# Shaping a minibinder against the phosphatase SixA

The starting design is a helical minibinder of 92 residues that rests its first two helices against SixA, a phosphohistidine phosphatase from Kistimonas.

Target sequence: MKLYIMRHGEAVPFADVDRNRSLSEHGRWQVTEVARQMSGLPLTGILASPYLRAQQTAERMQAGMAAMDIPITRCDQLTPDAPVRSVLGAIPDSGCWLLVSHMPLVSRLTGLLMQDAPDRGVIFSTAMVVGLDMPVVAPGLATQSISYLP

Starting binder sequence: QKFDFKDAKEFVYEIWKLLAKLVRFYRRFFGEDEDSEESREFEKLLRRAAKLAKEIYYDGNTSALEELKEVYVELKEFLEEFEEIEEEEESQ

The predicted pose of the binder on its target:
């Protein structure tokens, strides 16, 4: 199976509550550029943190990848405070999935999936995507195949 | 001596460690596009083990434990086969 792990695009610095910070103009450009690079990938679905910036990132990825028939599902396991091991329970058993989340969780997830070492994950800039290949979803089974940067 | 796990969660950790070891052997001895009866059987067991482990660990489905134990035995047989292949390669 294939898993694409994405940190949301750059967000505005302020909102009444953190979960309501939206993508900045630069963040929208970042996501559009990454979506263009990933156009044509056969996504099964998109799982995204319920935070506004992650939802907006997922929506722009969907549109920019010409994937409007691909569902976007809110995933509480992808919030900034979620334990990284809880993400394993939320990942489907097969297919090609895009996960949209936050630092440090995206980094910890790559470390968990590649080496069973959450502290040794890839460092993500905003809108960065890491592509992983794995036979099944379990700790230590993934290899990194690609990355996308705006 | 009998194999005895006191905690289904601890058994799931053993499964995950076994899967990681087996996948490293599989990648070494089989290509990505390998399509043999043995490779299909192995991949089926991997998928079944990962699914049962997930159901036990995250969903609390302890009724899956008996099937996971059966799958574990089959995976250990594959491990023995891979270790024999490795020993033969090192002796040649």

On the binder's helix 1, Trp16 lies against the target's Pro139, and Val23 against its Pro135 and Leu141. Binder Arg27 hydrogen-bonds to the backbone of that same leucine. On helix 2, Arg47 and Ala50 cover the target's Val136. Binder Lys54 rests on target Gly89, hydrogen-bonds to the Ile91 backbone and forms a salt bridge with Asp93. Binder Tyr58 lies across target Arg85, Leu88 and Gly89 and hydrogen-bonds to the Arg85 backbone.

Every structure and every change in binding described here is a computational prediction, unconfirmed by measurement. Each round edits the binder and compares the result with the parent, the best design up to that point.

## Helix 1 beside the target's Pro139 to Leu141 loop

Problem, round 1: What does p.Ala20Phe do to the design?

Solution: The edit is expected to reduce affinity, and the parent stays. The binder's alanine only grazes target Pro139, Gly140 and Leu141, whereas the phenylalanine presses against Gly140 and Leu141. The added contact does not explain the loss. One possibility is that the helix already lies so close to the loop that a large ring cannot settle without strain.

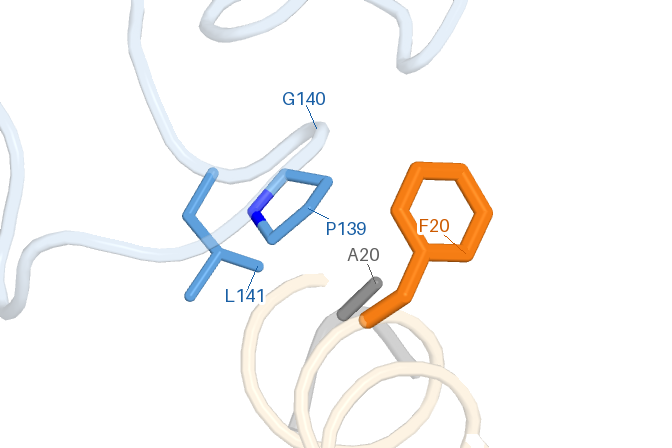
The p.Ala20Phe edit beside target Pro139, Gly140 and Leu141, with the old side chain gray, the new one orange and the target's residues blue. Here and below, any dashes link polar atoms that lie close in one sampled model; a bond that most other predictions lack is treated as absent in the text.

## Helix 2 at the target's Asp93 and Val136

Problem, round 2: How does the binder respond to p.Lys54Arg?

Solution: This variant scores below the parent and is dropped. The binder's lysine reaches past target Gly89 to the Ile91 backbone and the Asp93 carboxylate. With arginine, the complex cannot be modelled reliably, so its contacts are unknown. Both residues are positive, which suggests that shape also matters: a broad, flat guanidinium group may fit poorly where a compact amine sits.

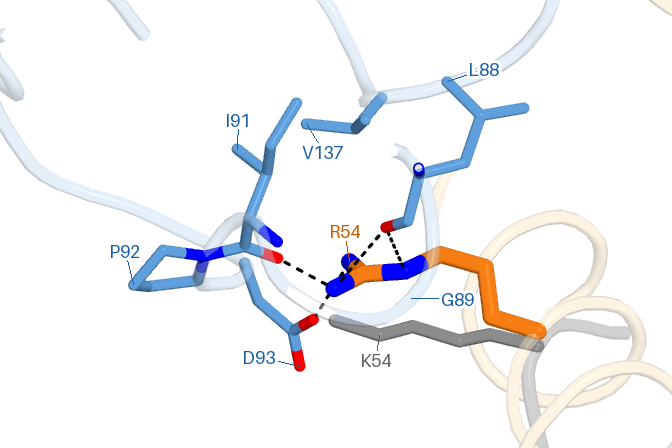
The p.Lys54Arg edit among target Leu88, Gly89, Ile91, Pro92, Asp93 and Val137.

Problem, round 3: What follows from p.Lys54Tyr at the same position?

Solution: It is predicted to diminish binding sharply, so lysine remains. Again, no trustworthy placement emerges. Tyrosine can donate a hydrogen bond, but it has no charge to pair with target Asp93, and its rigid ring probably cannot follow the lysine's path toward the Ile91 backbone.

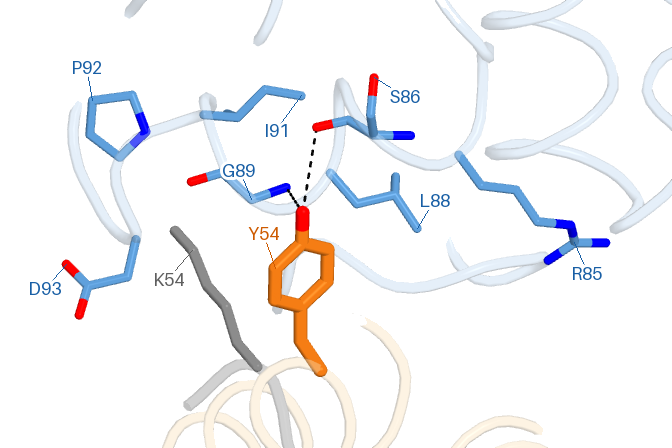
The p.Lys54Tyr edit with target Arg85, Ser86, Leu88, Gly89, Ile91, Pro92 and Asp93.

Problem, round 4: And what of p.Lys54Gly?

Solution: Glycine scores far below the parent and is discarded. The binder's position on the target is once more uncertain. Removing the side chain removes the means of making the lysine's salt bridge and hydrogen bond, and glycine also tends to loosen helices. Taken together, the substitutions suggest that this site calls for a positive charge on a slender, flexible arm.

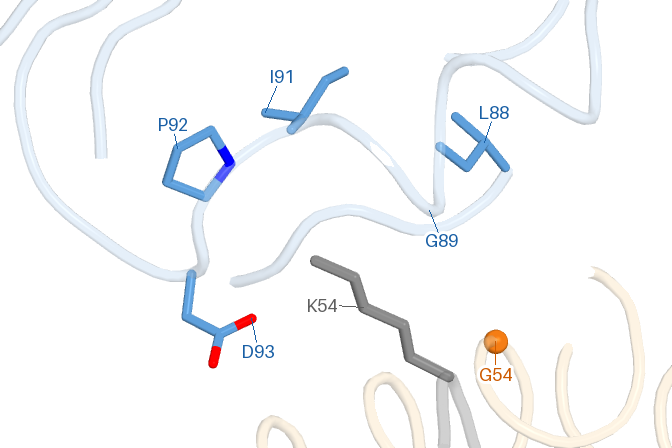
The p.Lys54Gly edit next to target Leu88, Gly89, Ile91, Pro92 and Asp93.

Problem, round 5: How does p.Leu46Glu, earlier in helix 2, compare with the parent?

Solution: A large drop in affinity is expected, and the leucine is kept. Binder Leu46 only brushes target Pro135 and Val136, and the glutamate variant yields no dependable model of the complex. A carboxylate beside these nonpolar residues might lose water without gaining a partner, or it might disturb the binder's own packing. A light contact is no guarantee that a position is free to change.

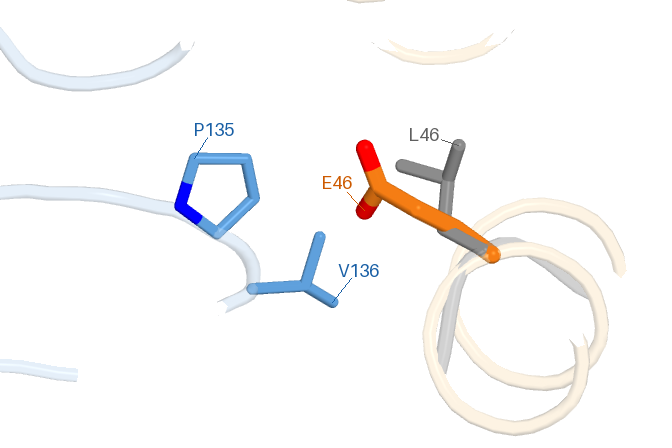
The p.Leu46Glu variant laid onto the parent's pose, beside target Pro135 and Val136.

## Around the target's Arg85, and the supporting helices

Problem, round 6: What is the effect of p.Tyr13Glu on helix 1?

Solution: The edit is predicted to boost binding, and this design becomes the parent. The binder's tyrosine makes only glancing contact with target Arg85, and the glutamate has no lasting contact with the target. Binder Tyr58 also stops packing against Arg85. These contacts do not account for the gain, although a negative charge near the arginine could attract it from a distance.

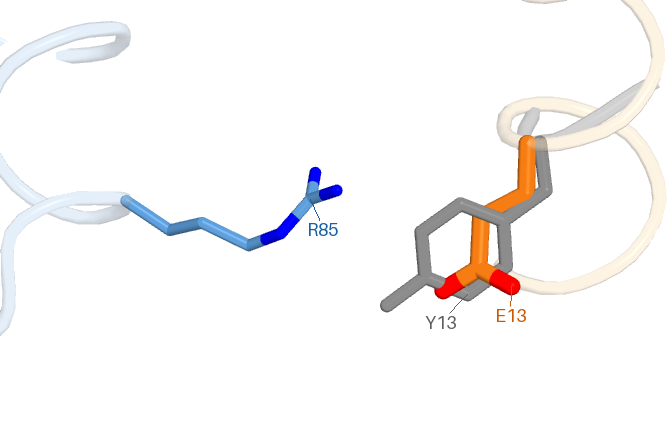
The p.Tyr13Glu edit near target Arg85.

Problem, round 7: How does p.Leu68Phe, on helix 3, turn out?

Solution: It scores below the parent and is set aside. Neither side chain stays in touch with the target, so the interface offers no explanation. The larger ring may disturb how the binder's helices fit together.

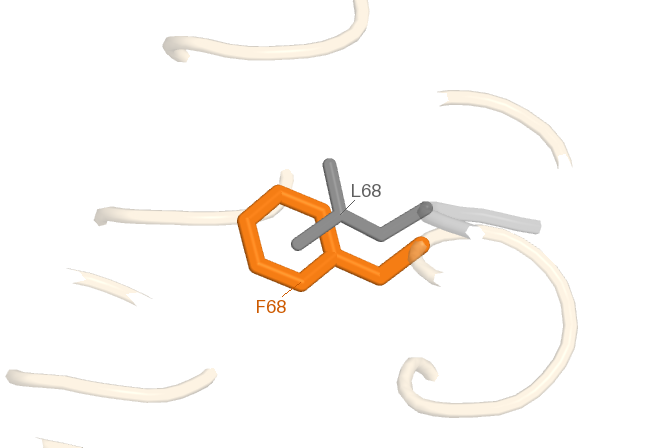
The p.Leu68Phe edit, with no target residue close enough to be drawn.

Problem, round 8: What happens with p.Tyr58Phe on helix 2?

Solution: This edit is expected to enhance affinity and is carried forward. In the parent, the binder's tyrosine hydrogen-bonds to the target's Arg85 backbone and lies on Leu88 and Gly89. Phenylalanine gives up that bond but spreads across Arg85, Ser86, Leu88 and Gly89. Binder Glu13 now also forms a salt bridge with target Arg85.

Losing the hydroxyl may let the ring settle more closely on the target helix, where Gly89 leaves a flat surface. A hydrogen bond can be worth trading when packing and a neighboring charge pair improve.

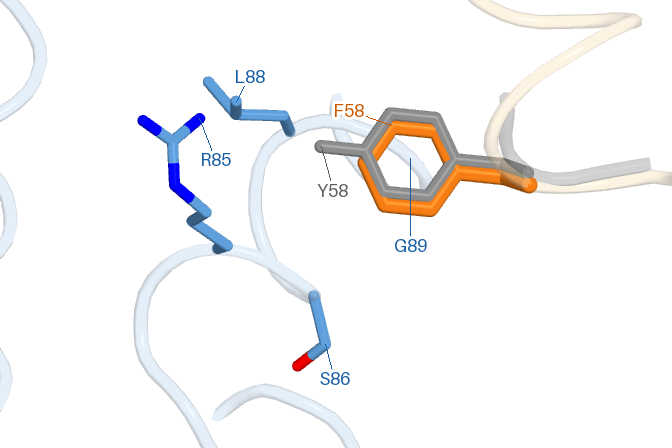
The p.Tyr58Phe edit against target Arg85, Ser86, Leu88 and Gly89.

Problem, round 9: How does p.Phe58His fare on that surface?

Solution: Histidine is predicted to diminish binding, so phenylalanine stays. The new ring still meets target Ser86, Leu88 and Gly89 but no longer packs against Arg85. Being smaller and more polar, it probably covers this patch less well and costs more to take out of water.

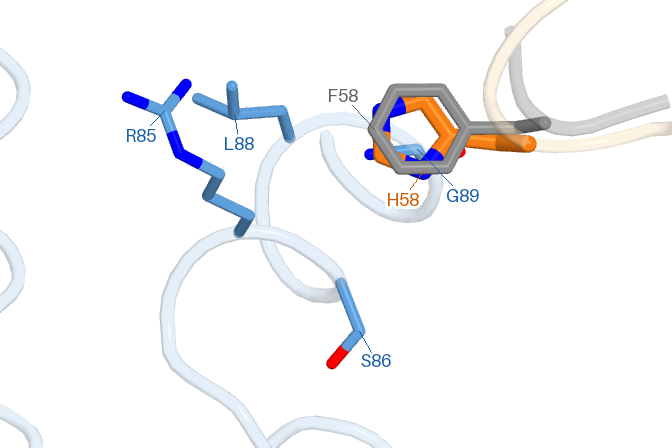
The p.Phe58His edit against target Arg85, Ser86, Leu88 and Gly89.

## Along helices 1 and 2, and out to helix 3

Problem, round 10: What does p.Ile15Val do?

Solution: It scores level with the parent, which is retained. Neither residue at this helix 1 position holds a contact with the target, and the binder appears to tolerate losing a methyl group here.

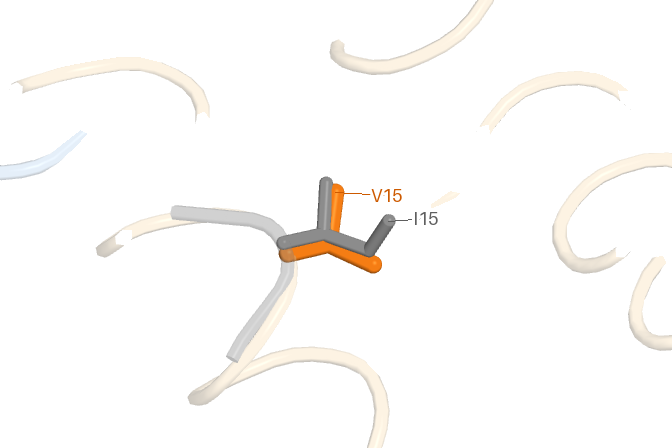
The p.Ile15Val edit, with no target residue near enough to show.

Problem, round 11: What comes of the combination p.Leu19Met/p.Phe25Lys/p.Ala50Ser?

Solution: The combination scores above the parent and replaces it, with all three edits carried forward. On helix 1, Met19 rests on target Leu141 as the leucine did, and position 25 makes no lasting target contact before or after. On helix 2, Ser50 keeps the alanine's contact with target Val136 and adds a hydrogen bond to Asp93.

Other binder residues adjust too. Ala20 now packs against target Gly140. Lys54 leaves target Gly89 and the Ile91 backbone and instead hydrogen-bonds to the backbones of Leu88 and Val137, still pairing with Asp93. A small hydroxyl plausibly suits the border between a valine and an aspartate, but no edit is tested alone, so the credit belongs to the set.

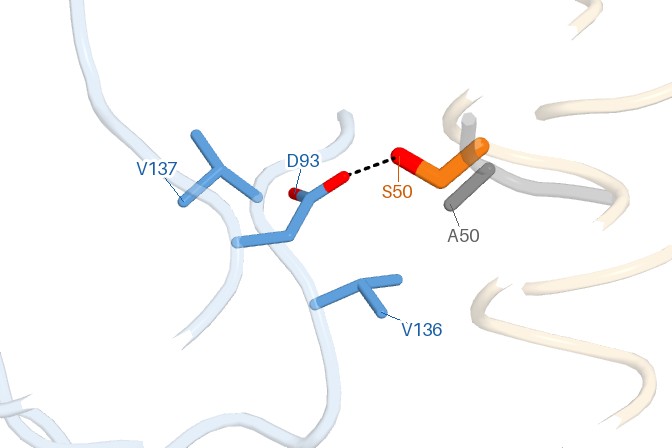
The p.Ala50Ser edit with target Asp93, Val136 and Val137.

Problem, round 12: How does p.Tyr26Trp on helix 1 compare?

Solution: Predicted affinity is essentially unchanged, and the parent stays. Neither aromatic side chain engages the target steadily, so the larger ring has no evident way to help.

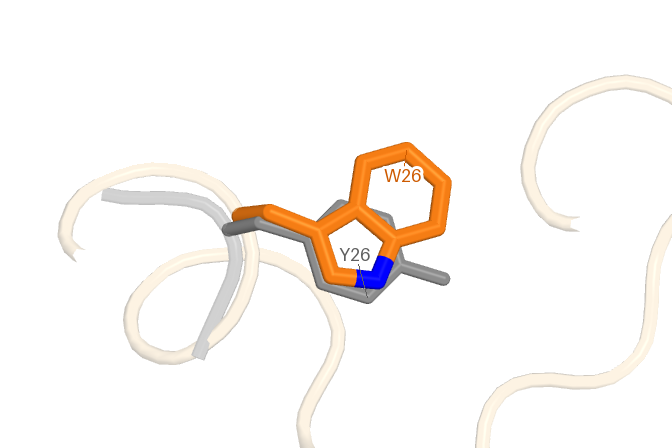
The p.Tyr26Trp edit, shown without target residues because none is close enough.

Problem, round 13: What is the result of the charge reversal p.Glu14Lys?

Solution: Binding is expected to stay about the same, and the edit is not kept. Although it sits next to binder Glu13, position 14 has no steady target partner with either charge. Adjacent residues in a helix point about 100 degrees apart, so they can have very different roles.

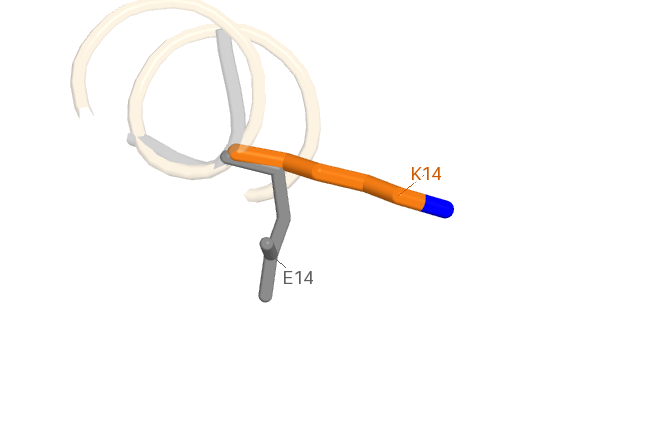
The p.Glu14Lys edit, with no target residue within drawing range.

Problem, round 14: What does p.Tyr26Trp/p.Glu84Val/p.Ser91Ala do?

Solution: This variant scores about even with the parent and is not adopted. It joins the helix 1 tryptophan to two edits on helix 3. None of these positions keeps contact with the target, before or after, which fits the lack of change.

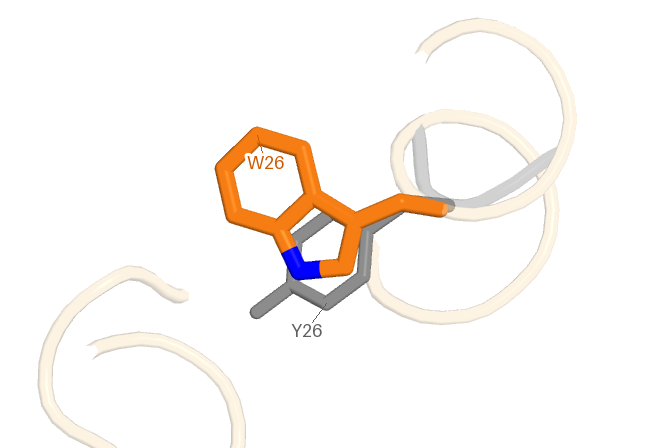
The p.Tyr26Trp edit within the combined variant, with no target residue close enough to appear.

## Helix 2 facing the target's Arg85 to Asp93 stretch

Problem, round 15: How does the design respond to p.Phe58Val?

Solution: Valine is expected to reduce affinity, and the parent keeps its phenylalanine. The short side chain reaches only target Gly89, giving up Arg85, Ser86 and Leu88. The salt bridge from binder Glu13 to target Arg85 disappears, as does the packing of binder Ala20 on target Gly140, although binder Lys54 gains contact with target Val137. Nonpolar character alone seems insufficient here, and the ring's breadth may also help seat helix 1.

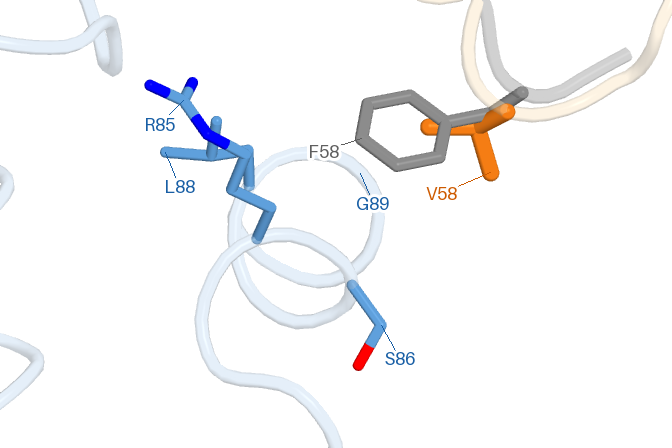
The p.Phe58Val edit against target Arg85, Ser86, Leu88 and Gly89.

Problem, round 16: What follows from p.Lys51Arg?

Solution: No appreciable change in binding is predicted, so the parent stands. Both side chains only skim target Asp93. The same swap is unfavorable at binder position 54, probably because that lysine makes closely fitted bonds while this one lies at the margin.

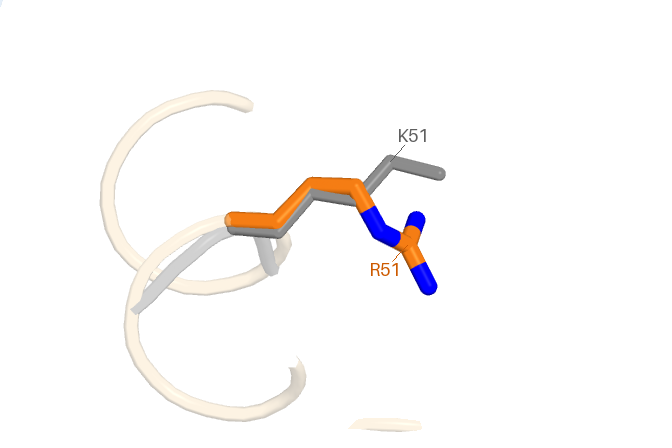
The p.Lys51Arg edit, with no target residue close enough for the drawing.

## What this target wants from a binder

The best design is the one from round 11, carrying p.Tyr13Glu/p.Leu19Met/p.Phe25Lys/p.Ala50Ser/p.Tyr58Phe. It scores far above the starting design, and its interface is modelled with confidence.

Final binder sequence: QKFDFKDAKEFVEEIWKLMAKLVRKYRRFFGEDEDSEESREFEKLLRRASKLAKEIYFDGNTSALEELKEVYVELKEFLEEFEEIEEEEESQ

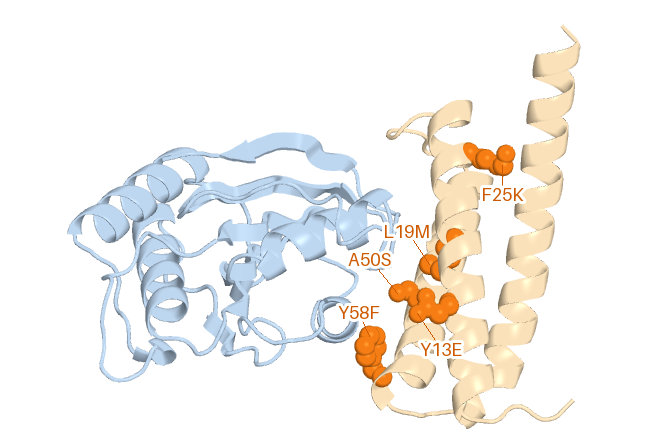
The whole final complex, with the target pale blue, the binder pale orange and the side chains that differ from the start as orange spheres.

On the binder's helix 2, the predictions favor lysine at 54, pairing with target Asp93 and bonding to the Leu88 and Val137 backbones. They favor a broad, nonpolar ring at 58, where phenylalanine covers target Arg85, Ser86, Leu88 and Gly89. Binder Leu46 supplies a nonpolar contact with target Pro135. Binder Ser50 links target Asp93 and Val136, though its support comes only from a combined edit.

On helix 1, they favor glutamate at 13 opposite target Arg85, and a small alanine at 20 against target Gly140. Binder Met19, from the same combined edit, rests on target Leu141.

Other contacts come from binder residues that are never varied. Trp16 covers target Leu88, Ala138 and Pro139, while Val23 meets target Pro135 and Leu141. Binder Arg27 bonds to the target's Leu141 backbone, and binder Arg47 lies on target Val136.

The predictions argue against arginine, and especially tyrosine or glycine, at binder position 54, and strongly against glutamate at 46. They also disfavor phenylalanine at 20 or 68, and a smaller or more polar side chain at 58. The edits tried at binder positions 14, 15, 26, 51, 84 and 91 make little predicted difference.